# Minibinder variants against a bacterial DUF366 family protein

Target, a DUF366 family protein: MMHTYFHETAETYDGRQLSSLWAFRRFGLQGDSIVSFIGPCHVTREALVDLADAREGAVIYSRKMLHFIVEHFELDLEKAVLRQRLLTVIVQEVITGRARVRLARDGDDLYYEGRKLSVSIATLSPVSSLIHLGLNIDARGTPVPAAGLLDLGFNEADIPSLAKHVMQAYAQEMASVYLARCKVRGVN

Starting binder: RSLADLPEDTYDDIEDFLEEIHAHFRALGDGEGARIAILGIYDAFGIAAKYMGKDEDEAADELYAFMAANPELYSGYSDEMLEDLIRLFRKVVR

Predicted starting complex, target first:
């Protein structure tokens, strides 16, 4: 069973949260988890995992972002990337159902009218696979053309319920995948 | 106390044990075995959390009873892994 948790206190995402046992250390969550919180995004060059971003001299800044941190205790990067894309699709489904907007998806990226709504990375720790997915809430002042949830018609008061909806949908999807494995009879 | 209040060296020991589990089952080519073993670790920590700062021997008695009732979680453990689990469990309770 995957744990879900929405952290009510604002916190800056600086990349350090994308590390083994973070949800366990911070919140005592035992096993696979998805945690969400709201806060700025400030990822320095030293904290960048994506080598392409590091080579371009990219520094990730956002004034206000909705963050999701996922940890699965499985060491399989391809599976982590597949789960990252599944989370991205779930986010797309939840947003478009609630706001009645169109989003374009390109892999793990979401766009609104050609402007980037999200950032995401999937990686491994020594003991787990980890995913970060961030959705801009307020996209003003970003270094690239960006959209935020406020541009899509969400109010700031809606964001916690949106986060909980996404986390529950993701956890339910993981439980459904597990059940599908148990129901399938092996073939010769 | 709660599991969020553990000393940093205890979290390091937990991470080391999870690495031991992964290494053991990787050598066997048994990813499902690793998942099951990790579930056994977290159920044990659920018991440890009930006893943190309390009677270590009473905590161990409940763990042994749980392991006996749920042998499928621990049947893939080597003797060394079981010893390491018990040692770590007692450290978490303390």
């Amino acid at each position: 069973m995957m744990h879900t948790y929405f952290h009510e206190t604002a916190e800056t995402y600086d990349g350090r949260q994308l590390s083994s046992l973070w949800a366990f250390r911070r919140f005592g969550l035992q096993g696979d988890s998805i945690v969400s919180f709201i806060g700025p995004c400030h990822v320095t060059r030293e904290a960048l995992v994506d080598l392409a971003d590091a080579r371009e001299g990219a520094v990730i800044y956002s004034r206000k972002m909705l963050h999701f941190i996922v940890e699965h205790f499985e060491l399989d990067l391809e599976k982590a990337v597949l789960r990252q894309r599944l989370l991205t699709v779930i986010v797309q489904e939840v947003i478009t159902g609630r706001a009645r907007v169109r989003l374009a998806r390109d892999g793990d990226d979401l766009y609104y009218e050609g402007r980037k709504l999200s950032v995401s990375i999937a990686t491994l720790s020594p003991v787990s696979s980890l995913i970060h997915l961030g959705l801009n809430i307020d996209a003003r002042g970003t270094p690239v053309p960006a959209a935020g949830l406020l541009d899509l018609g969400f109010n700031e008061a809606d964001i916690p319920s949106l986060a909980k909806h996404v986390m529950q949908a993701y956890a339910q999807e993981m439980a459904s995948v597990y059940l599908a494995r148990c129901k399938v009879r092996g073939v010769n | 106390r709660s599991l969020a209040d553990l000393p940093e060296d205890t979290y390091d020991d937990i991470e080391d044990f999870l690495e031991e589990i992964h290494a053991h089952f990787r050598a066997l080519g048994d990813g499902e075995g690793a998942r099951i073993a990790i579930l056994g670790i977290y159920d044990a920590f659920g018991i440890a959390a009930k006893y943190m700062g309390k009677d270590e021997d009473e905590a161990a008695d409940e763990l042994y009873a749980f392991m006996a009732a749920n042998p499928e979680l621990y049947s893939g453990y080597s003797d060394e892994m079981l010893e390491d689990l018990i040692r770590l469990f007692r450290k978490v309770v303390r």

None of these binders has been made or assayed; all structures and outcomes are predictions.

## Glu8Gln and Ile14Met

In the binder's first helix, Glu8 forms a salt bridge with target Arg25, and Ile14 rests against target Phe24. The variant underperforms the starting design in silico by a wide margin, so the start remains the parent, the design that receives the next edits. No reliable binding pose emerges. Removing the charge or replacing a branched side chain with a flexible one could be responsible.

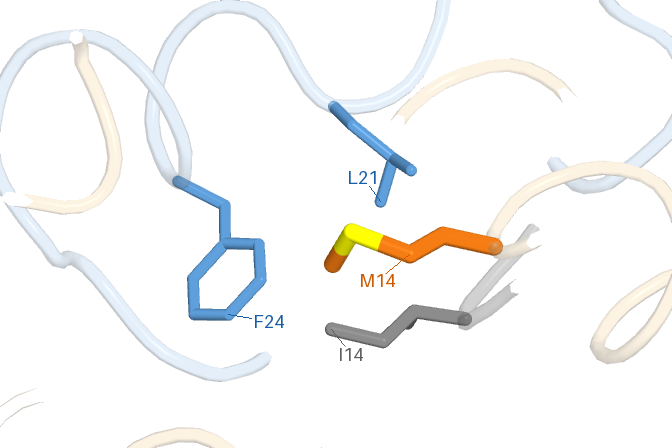
Ile14Met, with the old side chain in gray, the new one in orange, and target Leu21 and Phe24 in blue. Throughout, dashed lines are the polar contacts of just the one model drawn; the text counts only contacts that most of the models share.

## Ala4Thr and Glu19Lys

Binder Ala4, in a loop, only grazes target Phe24, Arg25, Arg26 and Gly28, while Glu19 in the first helix touches target Pro126. This step greatly outperforms the parent in silico, and both edits carry forward. Thr4 packs against target Arg25 and Phe27, Lys19 keeps the proline contact, and binder Leu18 gains target Leu21. Threonine may fill space that alanine leaves open, though the charge reversal could also contribute.

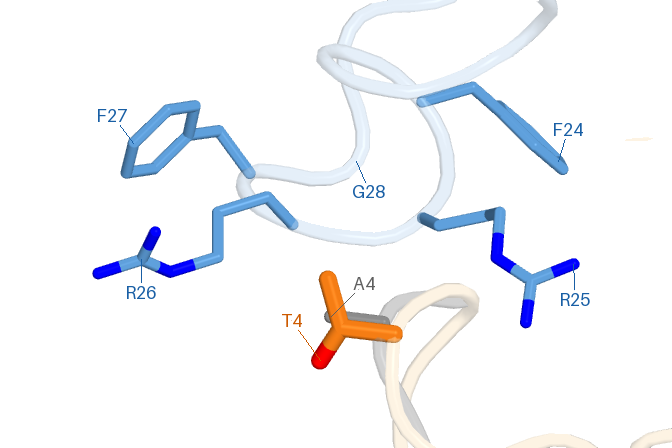
Ala4Thr beside target Phe24, Arg25, Arg26, Phe27 and Gly28.

## Thr4Glu and Arg35Gly

Binder Thr4 lies against target Arg25 and Phe27. Arg35, in the binder's second helix, touches target Tyr178 and sits near the like charge of target Arg181. In silico the pair underperforms badly and is dropped. The binder has no dependable pose, so contacts cannot explain the result. Glycine may destabilize the helix, and glutamate may fit the loop site poorly.

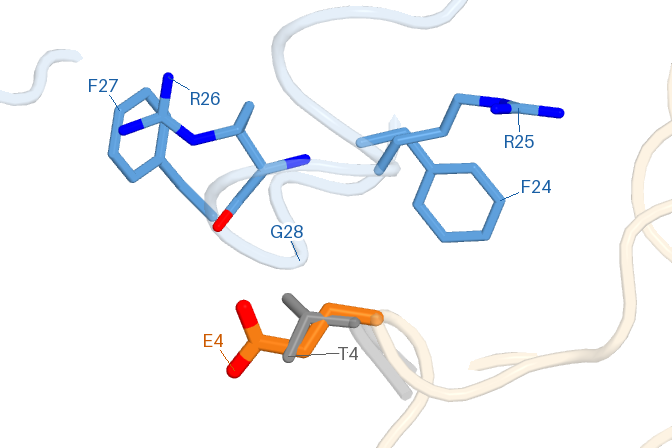
Thr4Glu with the target stretch from Phe24 to Gly28.

## Thr4Gln and His22Met

This step changes binder Thr4, next to target Arg25 and Phe27, and first-helix His22, which touches target Leu75 and Val127 and hydrogen-bonds to the latter's backbone. The result heavily underperforms in silico, and the parent stays. Gln4 contacts target Arg26 and Phe27, bonding to the arginine's backbone. Met22 retains the packing but cannot donate histidine's hydrogen bond, a plausible part of the cost.

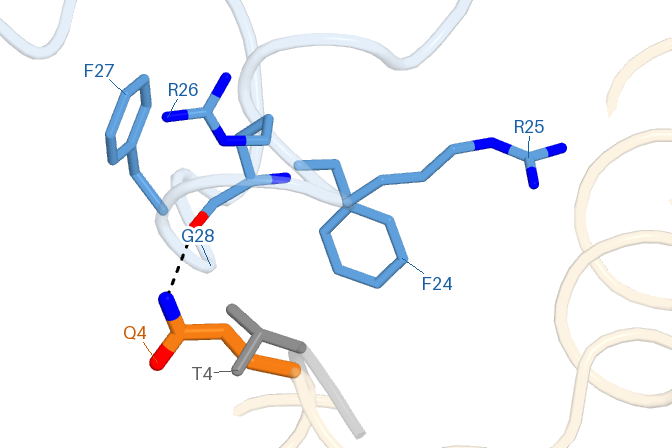
Thr4Gln near target Arg25, Arg26 and Phe27.

## Tyr11Phe and His22Gln

Tyr11, in the binder's first helix, leans on target Phe24 and Arg25, while binder His22 meets target Leu75 and Val127. The variant underperforms in silico and is set aside. Phe11 keeps both neighbors. Gln22 preserves the backbone hydrogen bond but stops packing against target Val127, and binder Thr4 loses target Arg25. The histidine ring may matter beyond its hydrogen bond, or the tyrosine hydroxyl may be missed.

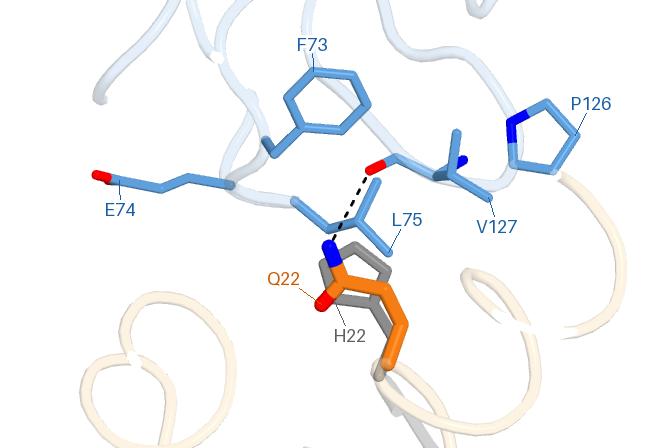
His22Gln among target Phe73, Glu74, Leu75, Pro126 and Val127.

## Thr4Gln and Gly46Asn

Binder Thr4 contacts target Arg25 and Phe27, and Gly46 in the second helix just brushes target Gln30. Together these edits underperform the parent in silico by a large margin, and neither is kept. Gln4 holds only target Phe27. Asn46 hydrogen-bonds to target Gln30, but binder Tyr42 loses its backbone hydrogen bond with that residue. The new bond may come at the expense of the old, and glutamine may be too long for the loop site.

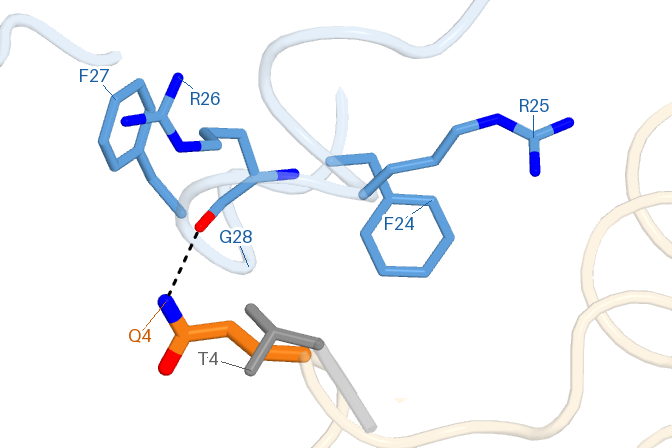
Thr4Gln alongside target Phe24, Arg25 and Phe27.

## Thr4Trp and Ile38Leu

Here binder Thr4, against target Arg25 and Phe27, changes along with second-helix Ile38, which rests on target Phe73. The variant strongly underperforms in silico, leaving the parent in place. Its placement on the target is uncertain. Tryptophan could crowd the loop, or leucine's different branching could spoil the fit against the target ring.

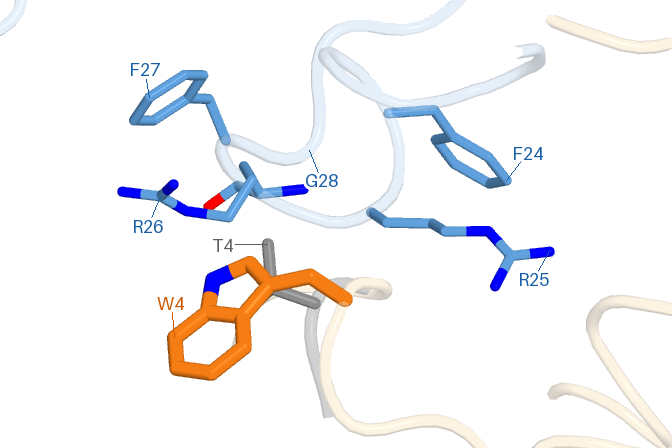
Thr4Trp and target residues Phe24 through Gly28.

## Tyr11Glu and Tyr42Ser

Binder Tyr11 covers target Phe24 and Arg25. Tyr42, in the second helix, touches target Phe24, Gln30, Gly31 and Phe73 and shares a backbone hydrogen bond with that glutamine. This step underperforms severely in silico and is discarded. No convincing complex is predicted, probably because two aromatic rings around target Phe24 give way to polar groups with little hydrophobic surface.

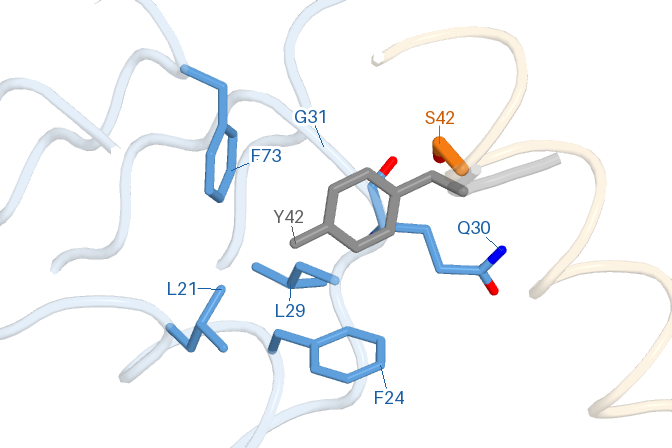
Tyr42Ser, laid onto the parent's pose, with target Phe24, Gln30, Gly31 and Phe73.

## Tyr42Phe and Phe45Leu

Binder Tyr42 sits among target Phe24, Gln30, Gly31 and Phe73, while Phe45, a helical turn away, scarcely reaches the first two. The variant outperforms the parent in silico and takes its place. Phe42 keeps all of tyrosine's contacts, including the backbone hydrogen bond, and Leu45 settles against target Phe24. This largely nonpolar site seems not to need the hydroxyl, and leucine may fit its edge better, but neither edit is tested alone.

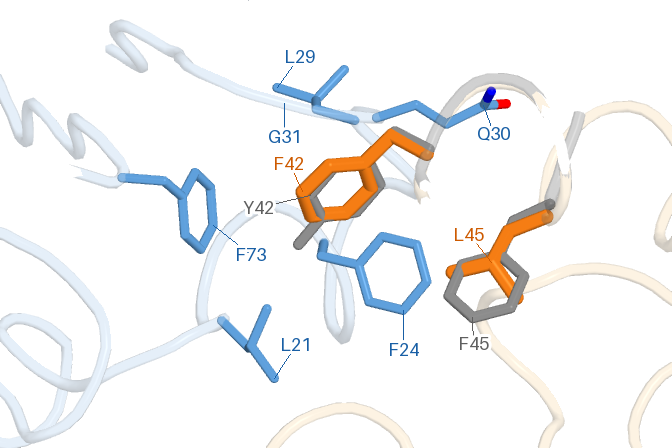
Tyr42Phe and Phe45Leu with target Leu21, Phe24, Gln30 and Phe73.

## Leu18Ile and Gly46Asp

Leu18, in the binder's first helix, spans target Leu21, Phe73 and Val127, whereas binder Gly46 hardly meets target Gln30. In silico this pair underperforms the new parent and is not retained. Ile18 loses target Leu21, perhaps because it branches closer to the backbone. Asp46 packs against and hydrogen-bonds to target Gln30, while binder Phe42 loses its backbone bond there, echoing the exchange seen with asparagine.

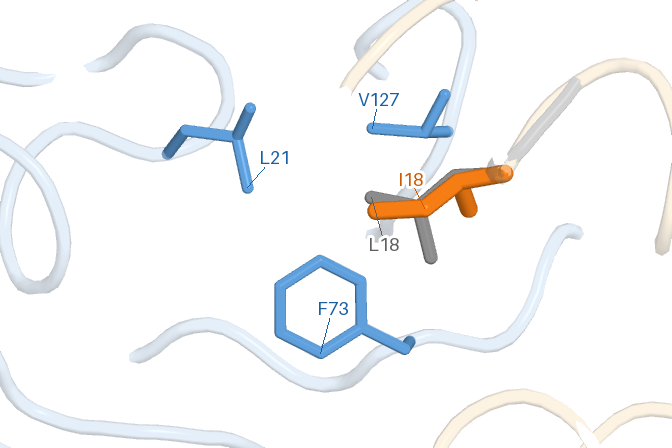
Leu18Ile facing target Leu21, Phe73 and Val127.

## Glu8Ser and Phe42Ile

Binder Glu8 pairs with target Arg25, and binder Phe42 nestles among target Phe24, Gln30, Gly31 and Phe73. The parent stays, as the variant underperforms it by far in silico. Ser8 makes no lasting contact, and Ile42 misses target Gly31. Binder Leu3 and Thr4 also lose contacts. Binder Arg35 gains a salt bridge to target Asp32 and binder Leu39 reaches target Phe73, apparently too little to offset these losses.

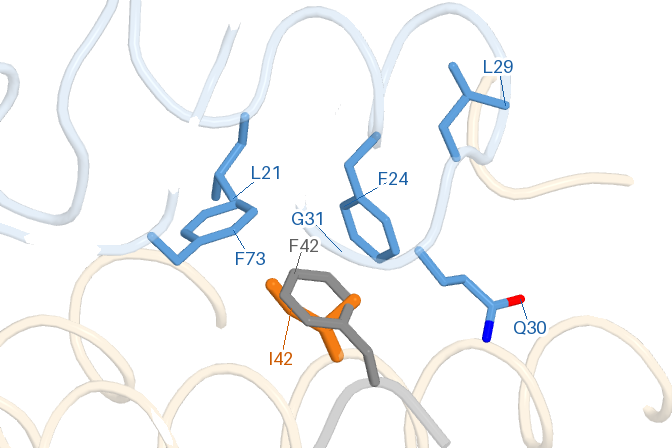
Phe42Ile amid target Phe24, Gln30, Gly31 and Phe73.

## Tyr11Phe and Arg35Ala

Binder Tyr11 rests on target Phe24 and Arg25, and binder Arg35 lies against target Tyr178, near target Arg181. The combination underperforms in silico and goes no further. Phe11 again keeps its contacts, while Ala35 has no stable partner. Any relief of charge repulsion seems outweighed by the loss of arginine's packing, the tyrosine hydroxyl, or both.

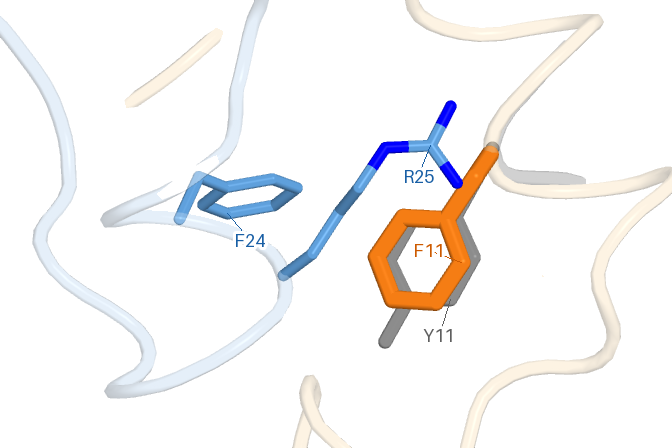
Tyr11Phe next to target Phe24 and Arg25.

## Leu3Asp and Phe42Trp

Binder Leu3, in the loop, touches target Phe24 and Gln30; binder Phe42 touches these as well as target Gly31 and Phe73. Underperforming in silico, this variant leaves the parent unchanged. Asp3 has no steady contact, as might be expected of a short, charged group by an aromatic surface. Trp42 adds target Leu21 but lacks the backbone hydrogen bond. Binder Leu18 loses that same leucine, possibly displaced by the larger ring, and binder Thr4 loses target Arg25 and Phe27.

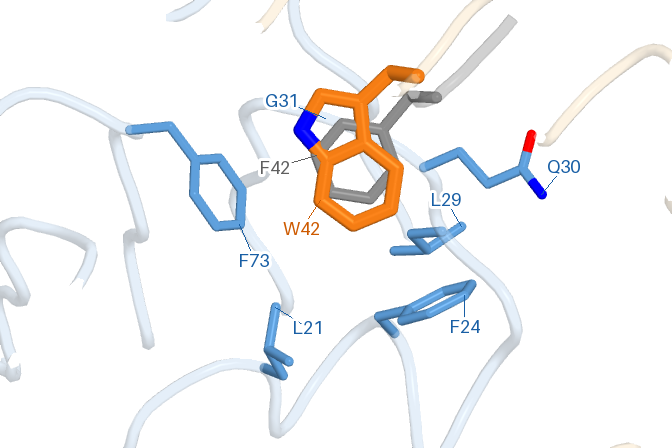
Phe42Trp with target Leu21, Phe24, Gln30, Gly31 and Phe73.

## Glu8Tyr and Glu15Arg

On the binder's first helix, Glu8 bridges to target Arg25, while Glu15 hydrogen-bonds to target Ser20 and touches target Val127. The step underperforms sharply in silico and is rejected. Neither new residue holds a contact, the pose shifts, and binder Thr4 and Lys19 lose target Arg25 and Pro126, respectively. Turning this acidic face more positive probably suits the target arginine poorly.

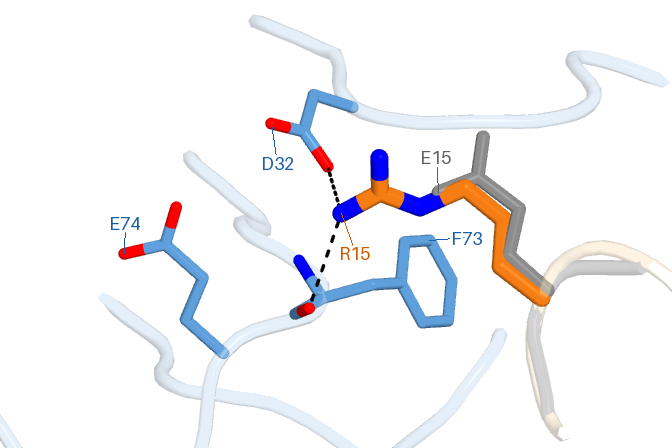
Glu15Arg, with the parent laid onto the new pose, near target Asp32, Phe73 and Glu74.

## Leu3Phe and His22Tyr

Binder Leu3 contacts target Phe24 and Gln30, and binder His22 engages target Leu75 and Val127. In silico the variant greatly underperforms, and the parent is kept. Phe3 adds target Gly28, and Tyr22 hydrogen-bonds to the backbones of target Phe73, Glu74 and Val127. However, binder Thr4 loses target Arg25, binder Leu18 loses target Leu21, and binder Lys19 trades target Pro126 for Val127. The bulkier rings may gain contacts while disturbing the surrounding fit.

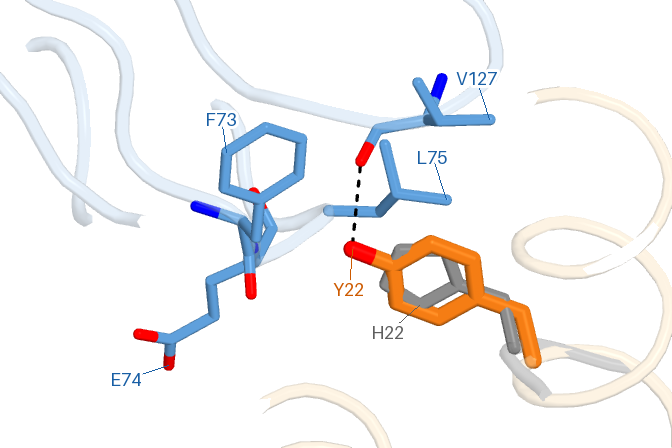
His22Tyr beside target Phe73, Glu74, Leu75 and Val127.

## The design with Ala4Thr, Glu19Lys, Tyr42Phe and Phe45Leu

The best design of the series carries these four edits. It far outperforms the start in silico, and its interface is predicted with confidence.

Final binder: RSLTDLPEDTYDDIEDFLKEIHAHFRALGDGEGARIAILGIFDALGIAAKYMGKDEDEAADELYAFMAANPELYSGYSDEMLEDLIRLFRKVVR

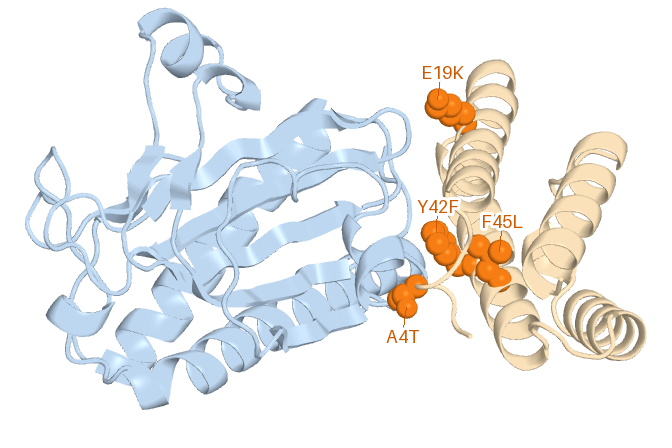
The final complex, with the target in pale blue, the binder in pale orange, and side chains that differ from the start as orange spheres.

Because the edits come in pairs, preferences at single positions are inferences. The predictions favor a hydrophobic center: binder Leu3, Tyr11, Ile14 and Leu45 around target Phe24, binder Leu18 and Ile38 on target Phe73, and a phenyl ring at binder position 42 touching both.

Around that center, they favor a compact threonine at binder position 4, acids at 8 and 15 for target Arg25 and Ser20, and histidine at 22 to both pack against and hydrogen-bond with target Val127. Binder Lys19, Glu32 and Arg35 complete the modelled interface at target Pro126, Arg181 and Tyr178, respectively.

The predictions disfavor variants that remove the acids at binder positions 8 and 15, enlarge residue 4, replace Tyr11 or His22, shorten Arg35, make residue 42 nonaromatic or bulkier, or put asparagine or aspartate at 46. New contacts tend not to help when existing ones are lost alongside them.